Interviewer: The target is sulfiredoxin from Pterygota, possibly a single domain of it: MNNISKRLSLITRFIFINKSTVISRMNCDMTSIHSSQDAEIHDVPMNILLRPFPPDVNDEKVASLMETLSNPKTESLVPPIDVLWITGREGGDYYYSFGGCHRYTAHRRLGRHTIKAKLIKSTITDLRTYLGNSTPDLK

The starting design is a 77-residue helical minibinder: NYLQRFYNEFDEENPDESFSEKFFIFKNFRELVDEIREELGGGEADEEIEQLMEFFRYLFRNKSFEEIKEILDEILQ

In silico complex, binder last:
Amino acid sequence: MNNISKRLSLITRFIFINKSTVISRMNCDMTSIHSSQDAEIHDVPMNILLRPFPPDVNDEKVASLMETLSNPKTESLVPPIDVLWITGREGGDYYYSFGGCHRYTAHRRLGRHTIKAKLIKSTITDLRTYLGNSTPDLK
Amino acid sequence: NYLQRFYNEFDEENPDESFSEKFFIFKNFRELVDEIREELGGGEADEEIEQLMEFFRYLFRNKSFEEIKEILDEILQ
């Protein structure tokens, strides 16, 4: 049995076992508190963001975020997006964003010029994880 | 594309999670997808990748990131 067949069999068994567990679930104590390292948070111009993935948004979620962003008392509840900050081989700076479709779309629909972002110093190898063979030569 | 769908869904459900943990999960998903495509042809690969996405959806909704790391380590042995 090859490695992929073994892995797929384990996954199938895991799904079967967890369907039974879901039926018997009574209480959730799934408080996952991760105090991860924080990248610096910045107000990033939206026009410098490179977003290669097509948008996939639910209009109701976008509308809800727009309401939250428009209220000064709740605006801070919207988390910053993650942005990969990559320095190219000739010193250029590139700002890639792959997630935060609803947050990004909400900012665009409100006509915002900036968005709060965690700038994460990243490499071309990190970018290749997202883009594969489509990864451009960043100068 | 499966990678785009997975990352968009995963990031949206975990907007506050540390980037390094999200990246670890995404990298493992991509590696498993690549392995499935190398071992299986067309339609068979697509069916297995959809099952893999269902598996990762279950993990994100029901397990902590530490538990997910342990489960993925077991699968990759």
């Amino acid at each position: 049995m090859n490695n992929i067949s073994k892995r797929l069999s384990l996954i199938t068994r895991f799904i079967f076992i967890n369907k039974s567990t879901v039926i018997s679930r009574m209480n959730c104590d799934m408080t996952s508190i991760h105090s991860s390292q924080d990248a610096e948070i910045h107000d990033v111009p939206m026009n410098i963001l490179l977003r290669p993935f097509p948008p996939d948004v639910n209009d109701e979620k976008v509308a809800s975020l727009m309401e939250t962003l428009s209220n000064p008392k709740t605006e801070s509840l919207v988390p910053p997006i993650d942005v990969l900050w990559i320095t190219g081989r000739e010193g250029g700076d590139y700002y890639y964003s792959f997630g935060g479709c609803h947050r990004y779309t909400a900012h665009r629909r409100l006509g915002r010029h900036t968005i709060k972002a965690k700038l994460i110093k990243s490499t071309i190898t990190d970018l290749r994880t997202y883009l594969g063979n489509s990864t451009p030569d960043l100068k | 594309n499966y990678l785009q769908r997975f990352y968009n869904e995963f990031d949206e459900e975990n907007p506050d999670e540390s980037f390094s943990e999200k990246f670890f999960i995404f990298k493992n998903f991509r590696e498993l997808v690549d392995e499935i495509r190398e071992e299986l042809g067309g339609g068979e690969a697509d069916e297995e990748i959809e099952q893999l996405m269902e598996f990762f959806r279950y993990l994100f909704r029901n397990k902590s990131f530490e538990e997910i790391k342990e489960i993925l380590d077991e699968i990759l042995q």

How does it sit?

Designer: All structures and outcomes here are computed predictions, with no assay behind them. In binder helix 1, Y7 lies against target F53, F98, G99 and Y130, while D11 and E12 form salt bridges with target R103 and K61. Helix 2 sets F19 against target D82, L84 and I120, and F23 and F26 against target T129 and Y130. Helix 3 touches target I11.

Interviewer: Binder loop residue K63 has no stable contact. Does K63Y improve binding?

Designer: No, predicted binding is on a par. The pose shifts, Y63 meets target I23 and binder I75 meets target F14, without evident benefit. The starting design remains the reference, our best so far.

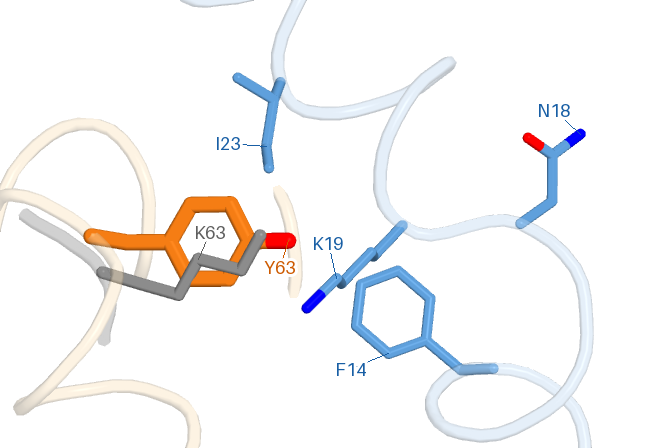
K63Y near target F14, N18, K19 and I23, with the old side chain gray, the new one orange and target residues blue. Throughout, dashed lines are the polar contacts of just the one model drawn; the text follows the consensus of the predictions, so the two can differ.

Interviewer: Binder Y7 sits among target aromatics, L52 touches target I11, and E39 has no regular partner. Could Y7F, E39K and L52M weaken the interaction?

Designer: Yes, they likely weaken it. No reliable pose emerges. Losing the tyrosine hydroxyl may matter, but the mutations can't be separated.

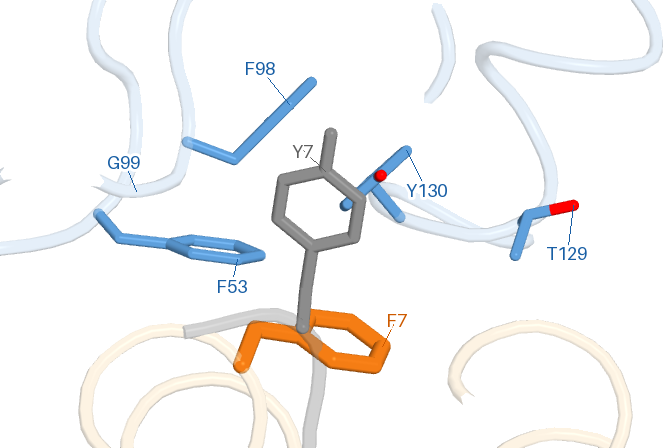
Y7F near target F53, F98, G99 and Y130.

Interviewer: Would F19H, at the helix 2 ring touching target D82, L84 and I120, compromise the hold?

Designer: Yes, the predicted hold loosens, and placement becomes uncertain. Histidine is smaller and more polar, so it probably suits the leucine and isoleucine less well.

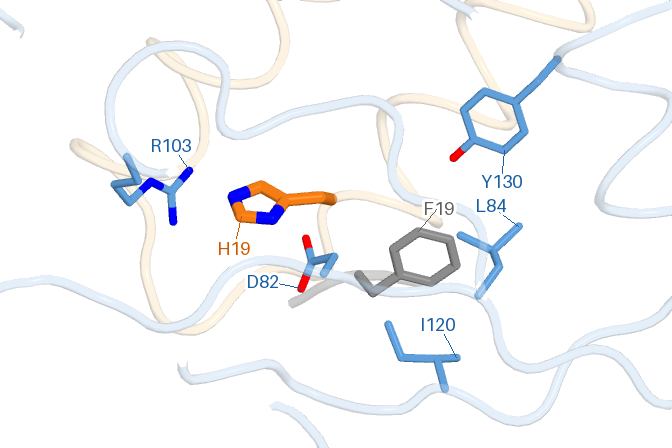
F19H overlaid on the earlier pose, near target D82, L84 and I120.

Interviewer: E21, also in helix 2, makes no lasting contact. Does E21P improve binding?

Designer: No, predicted binding falls sharply, with no dependable pose. Proline lacks the backbone amide hydrogen and may distort this interface helix.

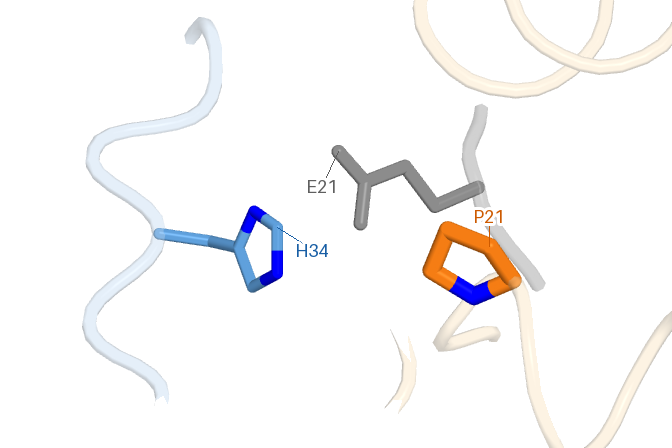
E21P overlaid on the earlier pose, near target H34.

Interviewer: Could E21G, E35Q and E74P, at helical positions without stable contacts, weaken the interaction?

Designer: Yes, they likely do, and the pose is unresolved. Glycine and proline both tend to destabilize helices, though no single mutation can be blamed.

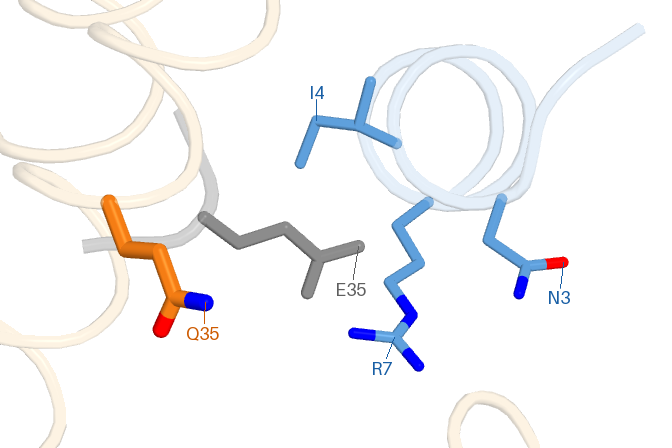
E35Q overlaid on the earlier pose, near target N3, I4 and R7.

Interviewer: S20 in helix 2 has no consistent partner either. Would S20E compromise the hold?

Designer: Unlikely; it probably tightens, and this design becomes the reference. E20 finds no partner, but the pose shifts, and binder Y7 leaves target F53 and hydrogen-bonds to target Y130. The benefit may be indirect, perhaps through glutamate's preference for helices.

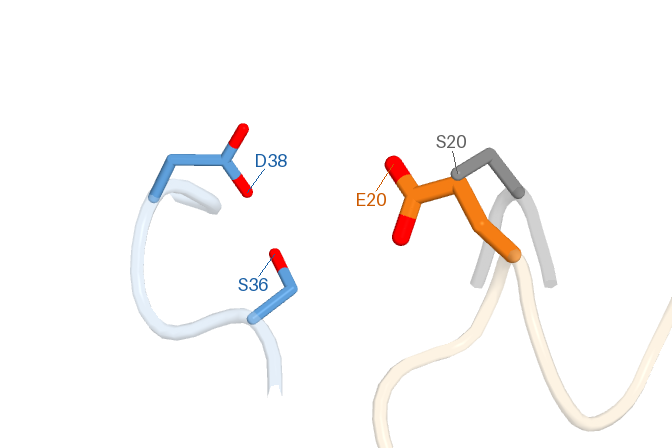
S20E near target S36 and D38.

Interviewer: Y7 now has that bond and rests on target F98, G99 and Y130. Does Y7K improve binding?

Designer: No, predicted binding drops steeply, without a credible pose. A flexible, charged lysine presumably can't replace a flat ring among aromatics.

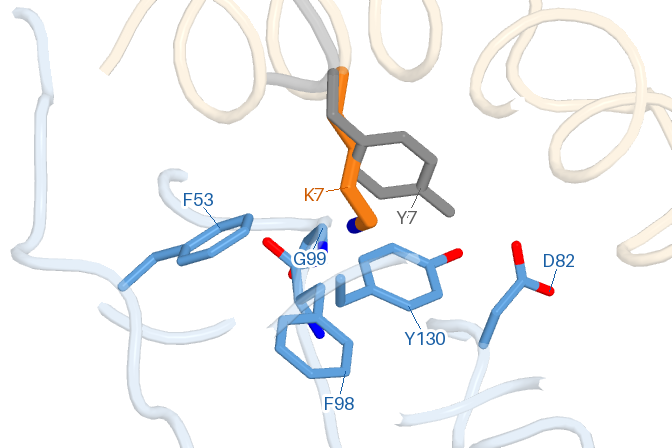
Y7K overlaid on the earlier pose, near target F98, G99 and Y130.

Interviewer: Binder F23 contacts target D126, T129 and Y130, while E35 and E44 lack steady partners. Could F23M, E35L and E44Q weaken the interaction?

Designer: Yes, greatly, by prediction, and placement is uncertain. The lost ring is a plausible cause, though two acidic groups go with it.

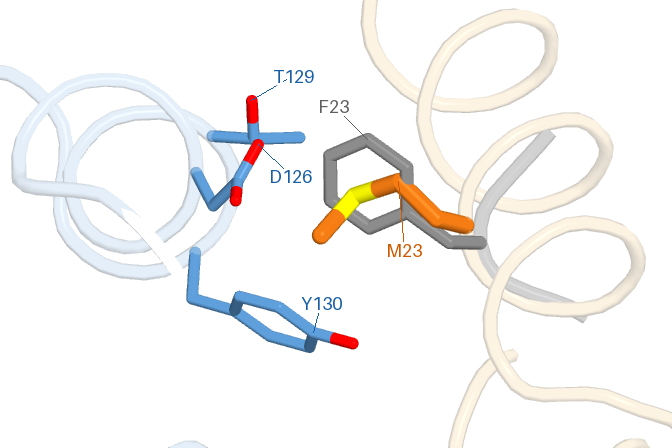
F23M overlaid on the earlier pose, near target D126, T129 and Y130.

Interviewer: Binder R30 leans on target T129, I75 grazes target L10, and L40 has no fixed contact. Would R30N, L40T and I75Q compromise the hold?

Designer: Yes, probably severely. No clear pose remains. Asparagine shortens the reach toward T129, and replacing two hydrophobic residues could loosen the fold.

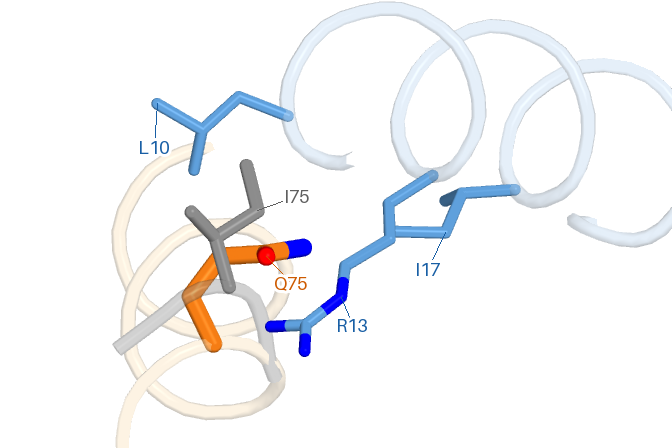
I75Q overlaid on the earlier pose, near target L10, R13 and I17.

Interviewer: K69 in helix 4 lies off the interface. Does K69R improve binding?

Designer: Yes, predicted binding improves, so the reference now carries S20E and K69R. Arginine keeps the charge and has no target partner either; the contacts don't explain the gain.

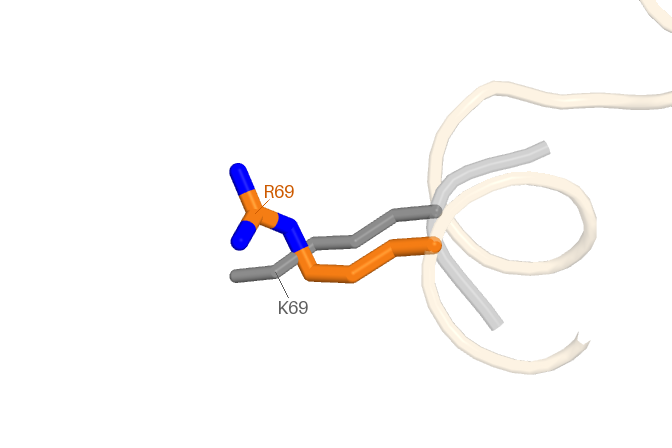
K69R, with no target residue close enough to draw.

Interviewer: Binder Q4 touches target F53, F23 touches target D126, T129 and Y130, and I36 touches target I4 and L8. Could Q4N, F23I and I36L weaken the interaction?

Designer: Yes, a large loss is predicted, with no trustworthy pose. Suspicion again falls on removing the F23 ring, although that mutation isn't isolated.

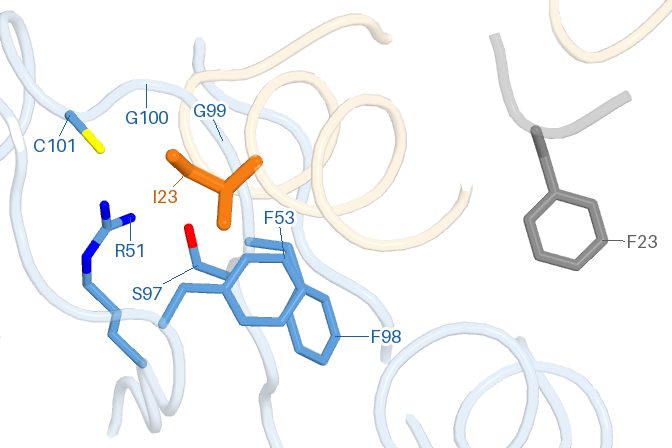
F23I overlaid on the earlier pose, with target F53, F98 and G99 among the residues drawn.

Interviewer: Would S64D, at a loop position without regular contact, compromise the hold?

Designer: Yes, it likely does. D64 just brushes target D29, and the like charges may repel, though that is thin evidence.

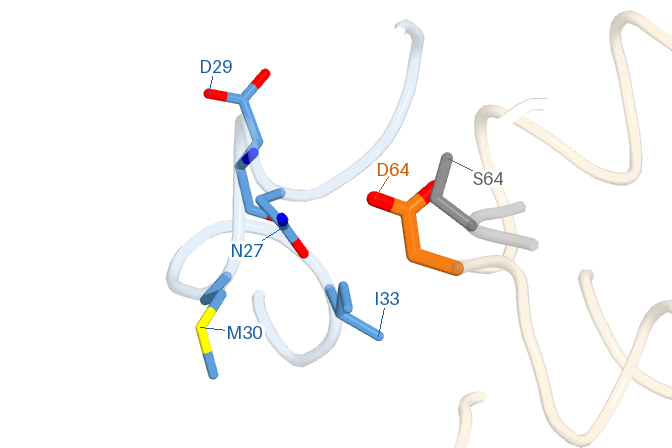
S64D near target N27, D29, M30 and I33.

Interviewer: Loop residue L40 has no stable partner. Does L40Y improve binding?

Designer: No, predicted binding declines. Yet Y40 hydrogen-bonds to target S5 and touches target L8, binder Q51 bonds to target T12, and binder I75 trades target R7 for F14. These added contacts leave the decline unexplained.

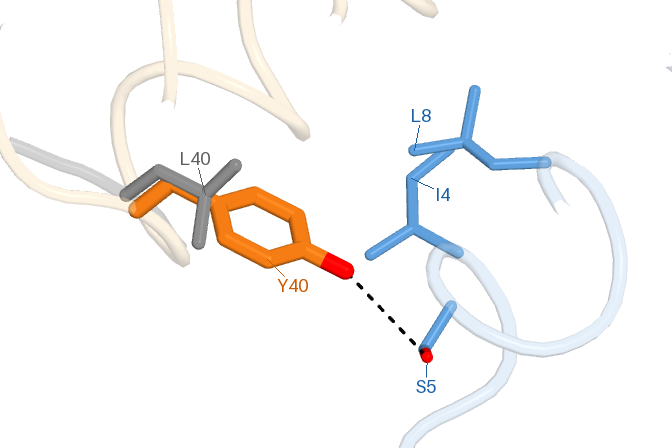
L40Y near target I4, S5 and L8.

Interviewer: Binder E12 lies against target H102, hydrogen-bonding to it and to the backbone of C101 and H102. Could E12D weaken the interaction?

Designer: Yes, it likely weakens it greatly. D12 keeps a hydrogen bond to H102 and pairs with target K61, but loses the packing and backbone bonds. The pose shifts, breaking binder Y7's bond to target Y130. Aspartate appears one carbon too short.

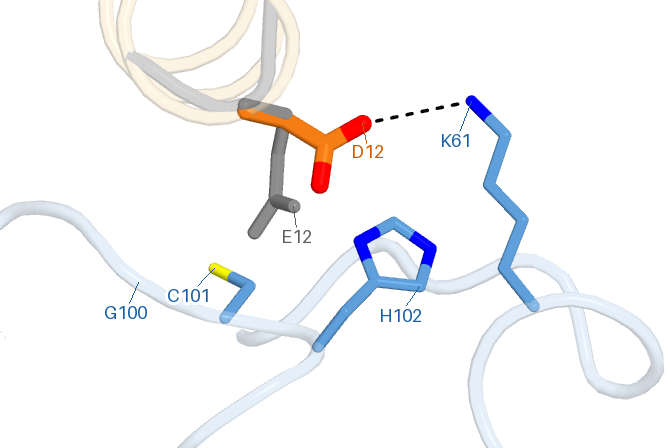
E12D near target K61, G100, C101 and H102.

Interviewer: Binder E17 skims target S32 and I33, F19 contacts target D82, L84 and I120, and E21 now hydrogen-bonds to target S32. Would E17N, F19I and E21K compromise the hold?

Designer: Yes, probably severely, and the pose is undetermined. Together with F19H, this suggests hydrophobicity alone may not replace phenylalanine, but the charge changes could also be responsible.

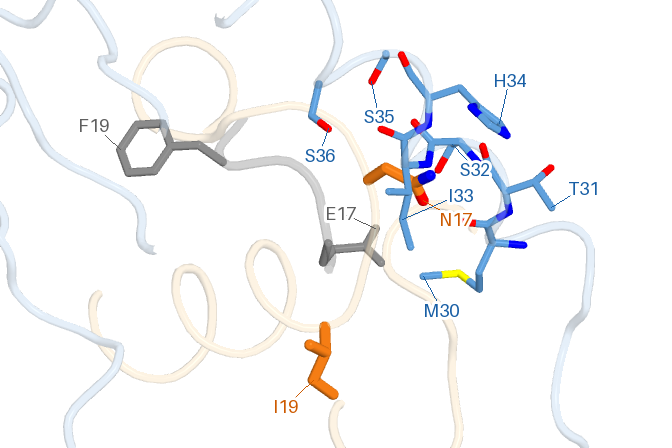
F19I and E17N overlaid on the earlier pose, with target S32, I33 and H34 among the residues drawn.

Interviewer: Binder D11 pairs with target R103, touches G99 and hydrogen-bonds to the G100 backbone, but sits near the like-charged target D82. Does D11S improve binding?

Designer: No, predicted binding falls heavily, leaving no reliable pose. Serine can't form the salt bridge, which apparently outweighs any repulsion from D82.

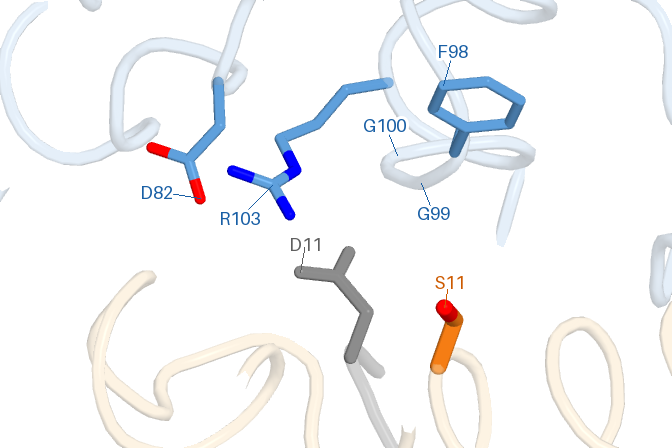
D11S near target D82, G99, G100 and R103.

Interviewer: Binder E35 now touches target I4 and pairs with R7, I36 touches target I4 and L8, and F55 covers target I11, F14 and I15. Could E35L, I36V and F55E weaken the interaction?

Designer: Yes, substantially, by prediction. The binder adopts a different pose, where L35 and V36 only graze target L10, L35 also skims R13, and E55 pairs with target R7 while touching I11. A charge probably suits that greasy helix face poorly, though the other mutations may contribute.

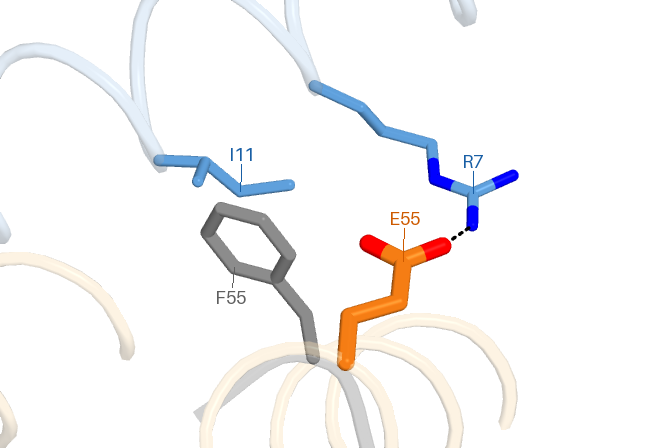
F55E near target R7 and I11, with the old binder overlaid on the new pose.

Interviewer: Binder Q4 touches target F53, F10 has no steady partner, and K63 grazes target N18. Would Q4E, F10L and K63Y compromise the hold?

Designer: Unlikely; a much tighter hold is predicted, making this the reference. E4 keeps F53, L10 has no partner, and Y63 rests on target F14 and hydrogen-bonds to N18. As the pose shifts, binder E12 loses its backbone bonds and I75 leaves target R7. Y63's contacts may help, but K63Y alone made little difference in the starting design, so the credit belongs to the combination.

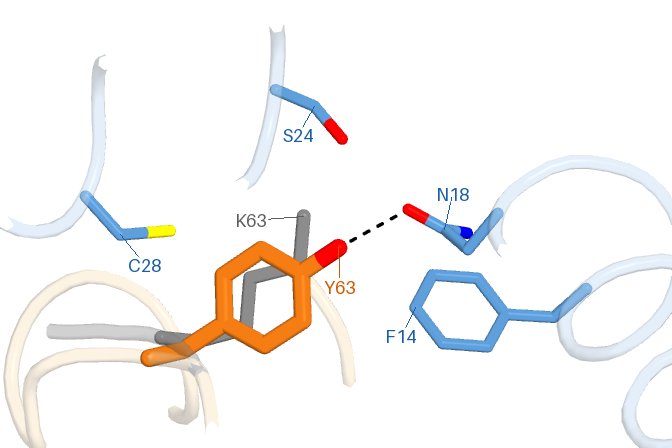
K63Y near target F14, N18, S24 and C28.

Interviewer: Which design is best overall?

Designer: The one carrying Q4E, F10L, S20E, K63Y and K69R: NYLERFYNELDEENPDESFEEKFFIFKNFRELVDEIREELGGGEADEEIEQLMEFFRYLFRNYSFEEIREILDEILQ

It is predicted to bind far better than the start, with a confidently modelled interface.

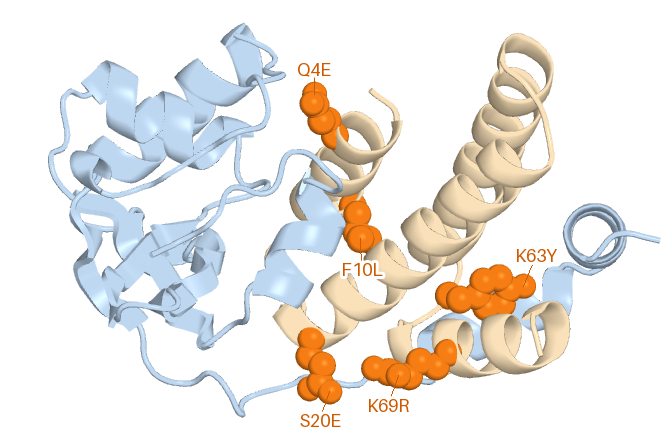
The final complex, with the target pale blue, the binder pale orange and the mutated side chains as orange spheres.

Interviewer: What does this target want from a binder?

Designer: The predictions favor tyrosine at binder position 7, against target F98, G99 and Y130; aspartate at 11, for target R103; and glutamate's reach at 12, for target H102 and K61. They favor phenylalanine at 19, against target L84 and I120, and less certainly at 23, against target T129 and Y130.

The target helix bearing I11, F14 and I15 seems to suit hydrophobic and aromatic partners such as binder F55 and Y63, though that evidence comes from combined mutations. Binder E20 and R69 are favored without direct contacts.

The predictions argue against proline in helix 2, shortening the acid at 12, removing the charge at 11, giving up interface rings, and placing aspartate near target D29. Extra contacts alone, as with L40Y, need not improve predicted binding.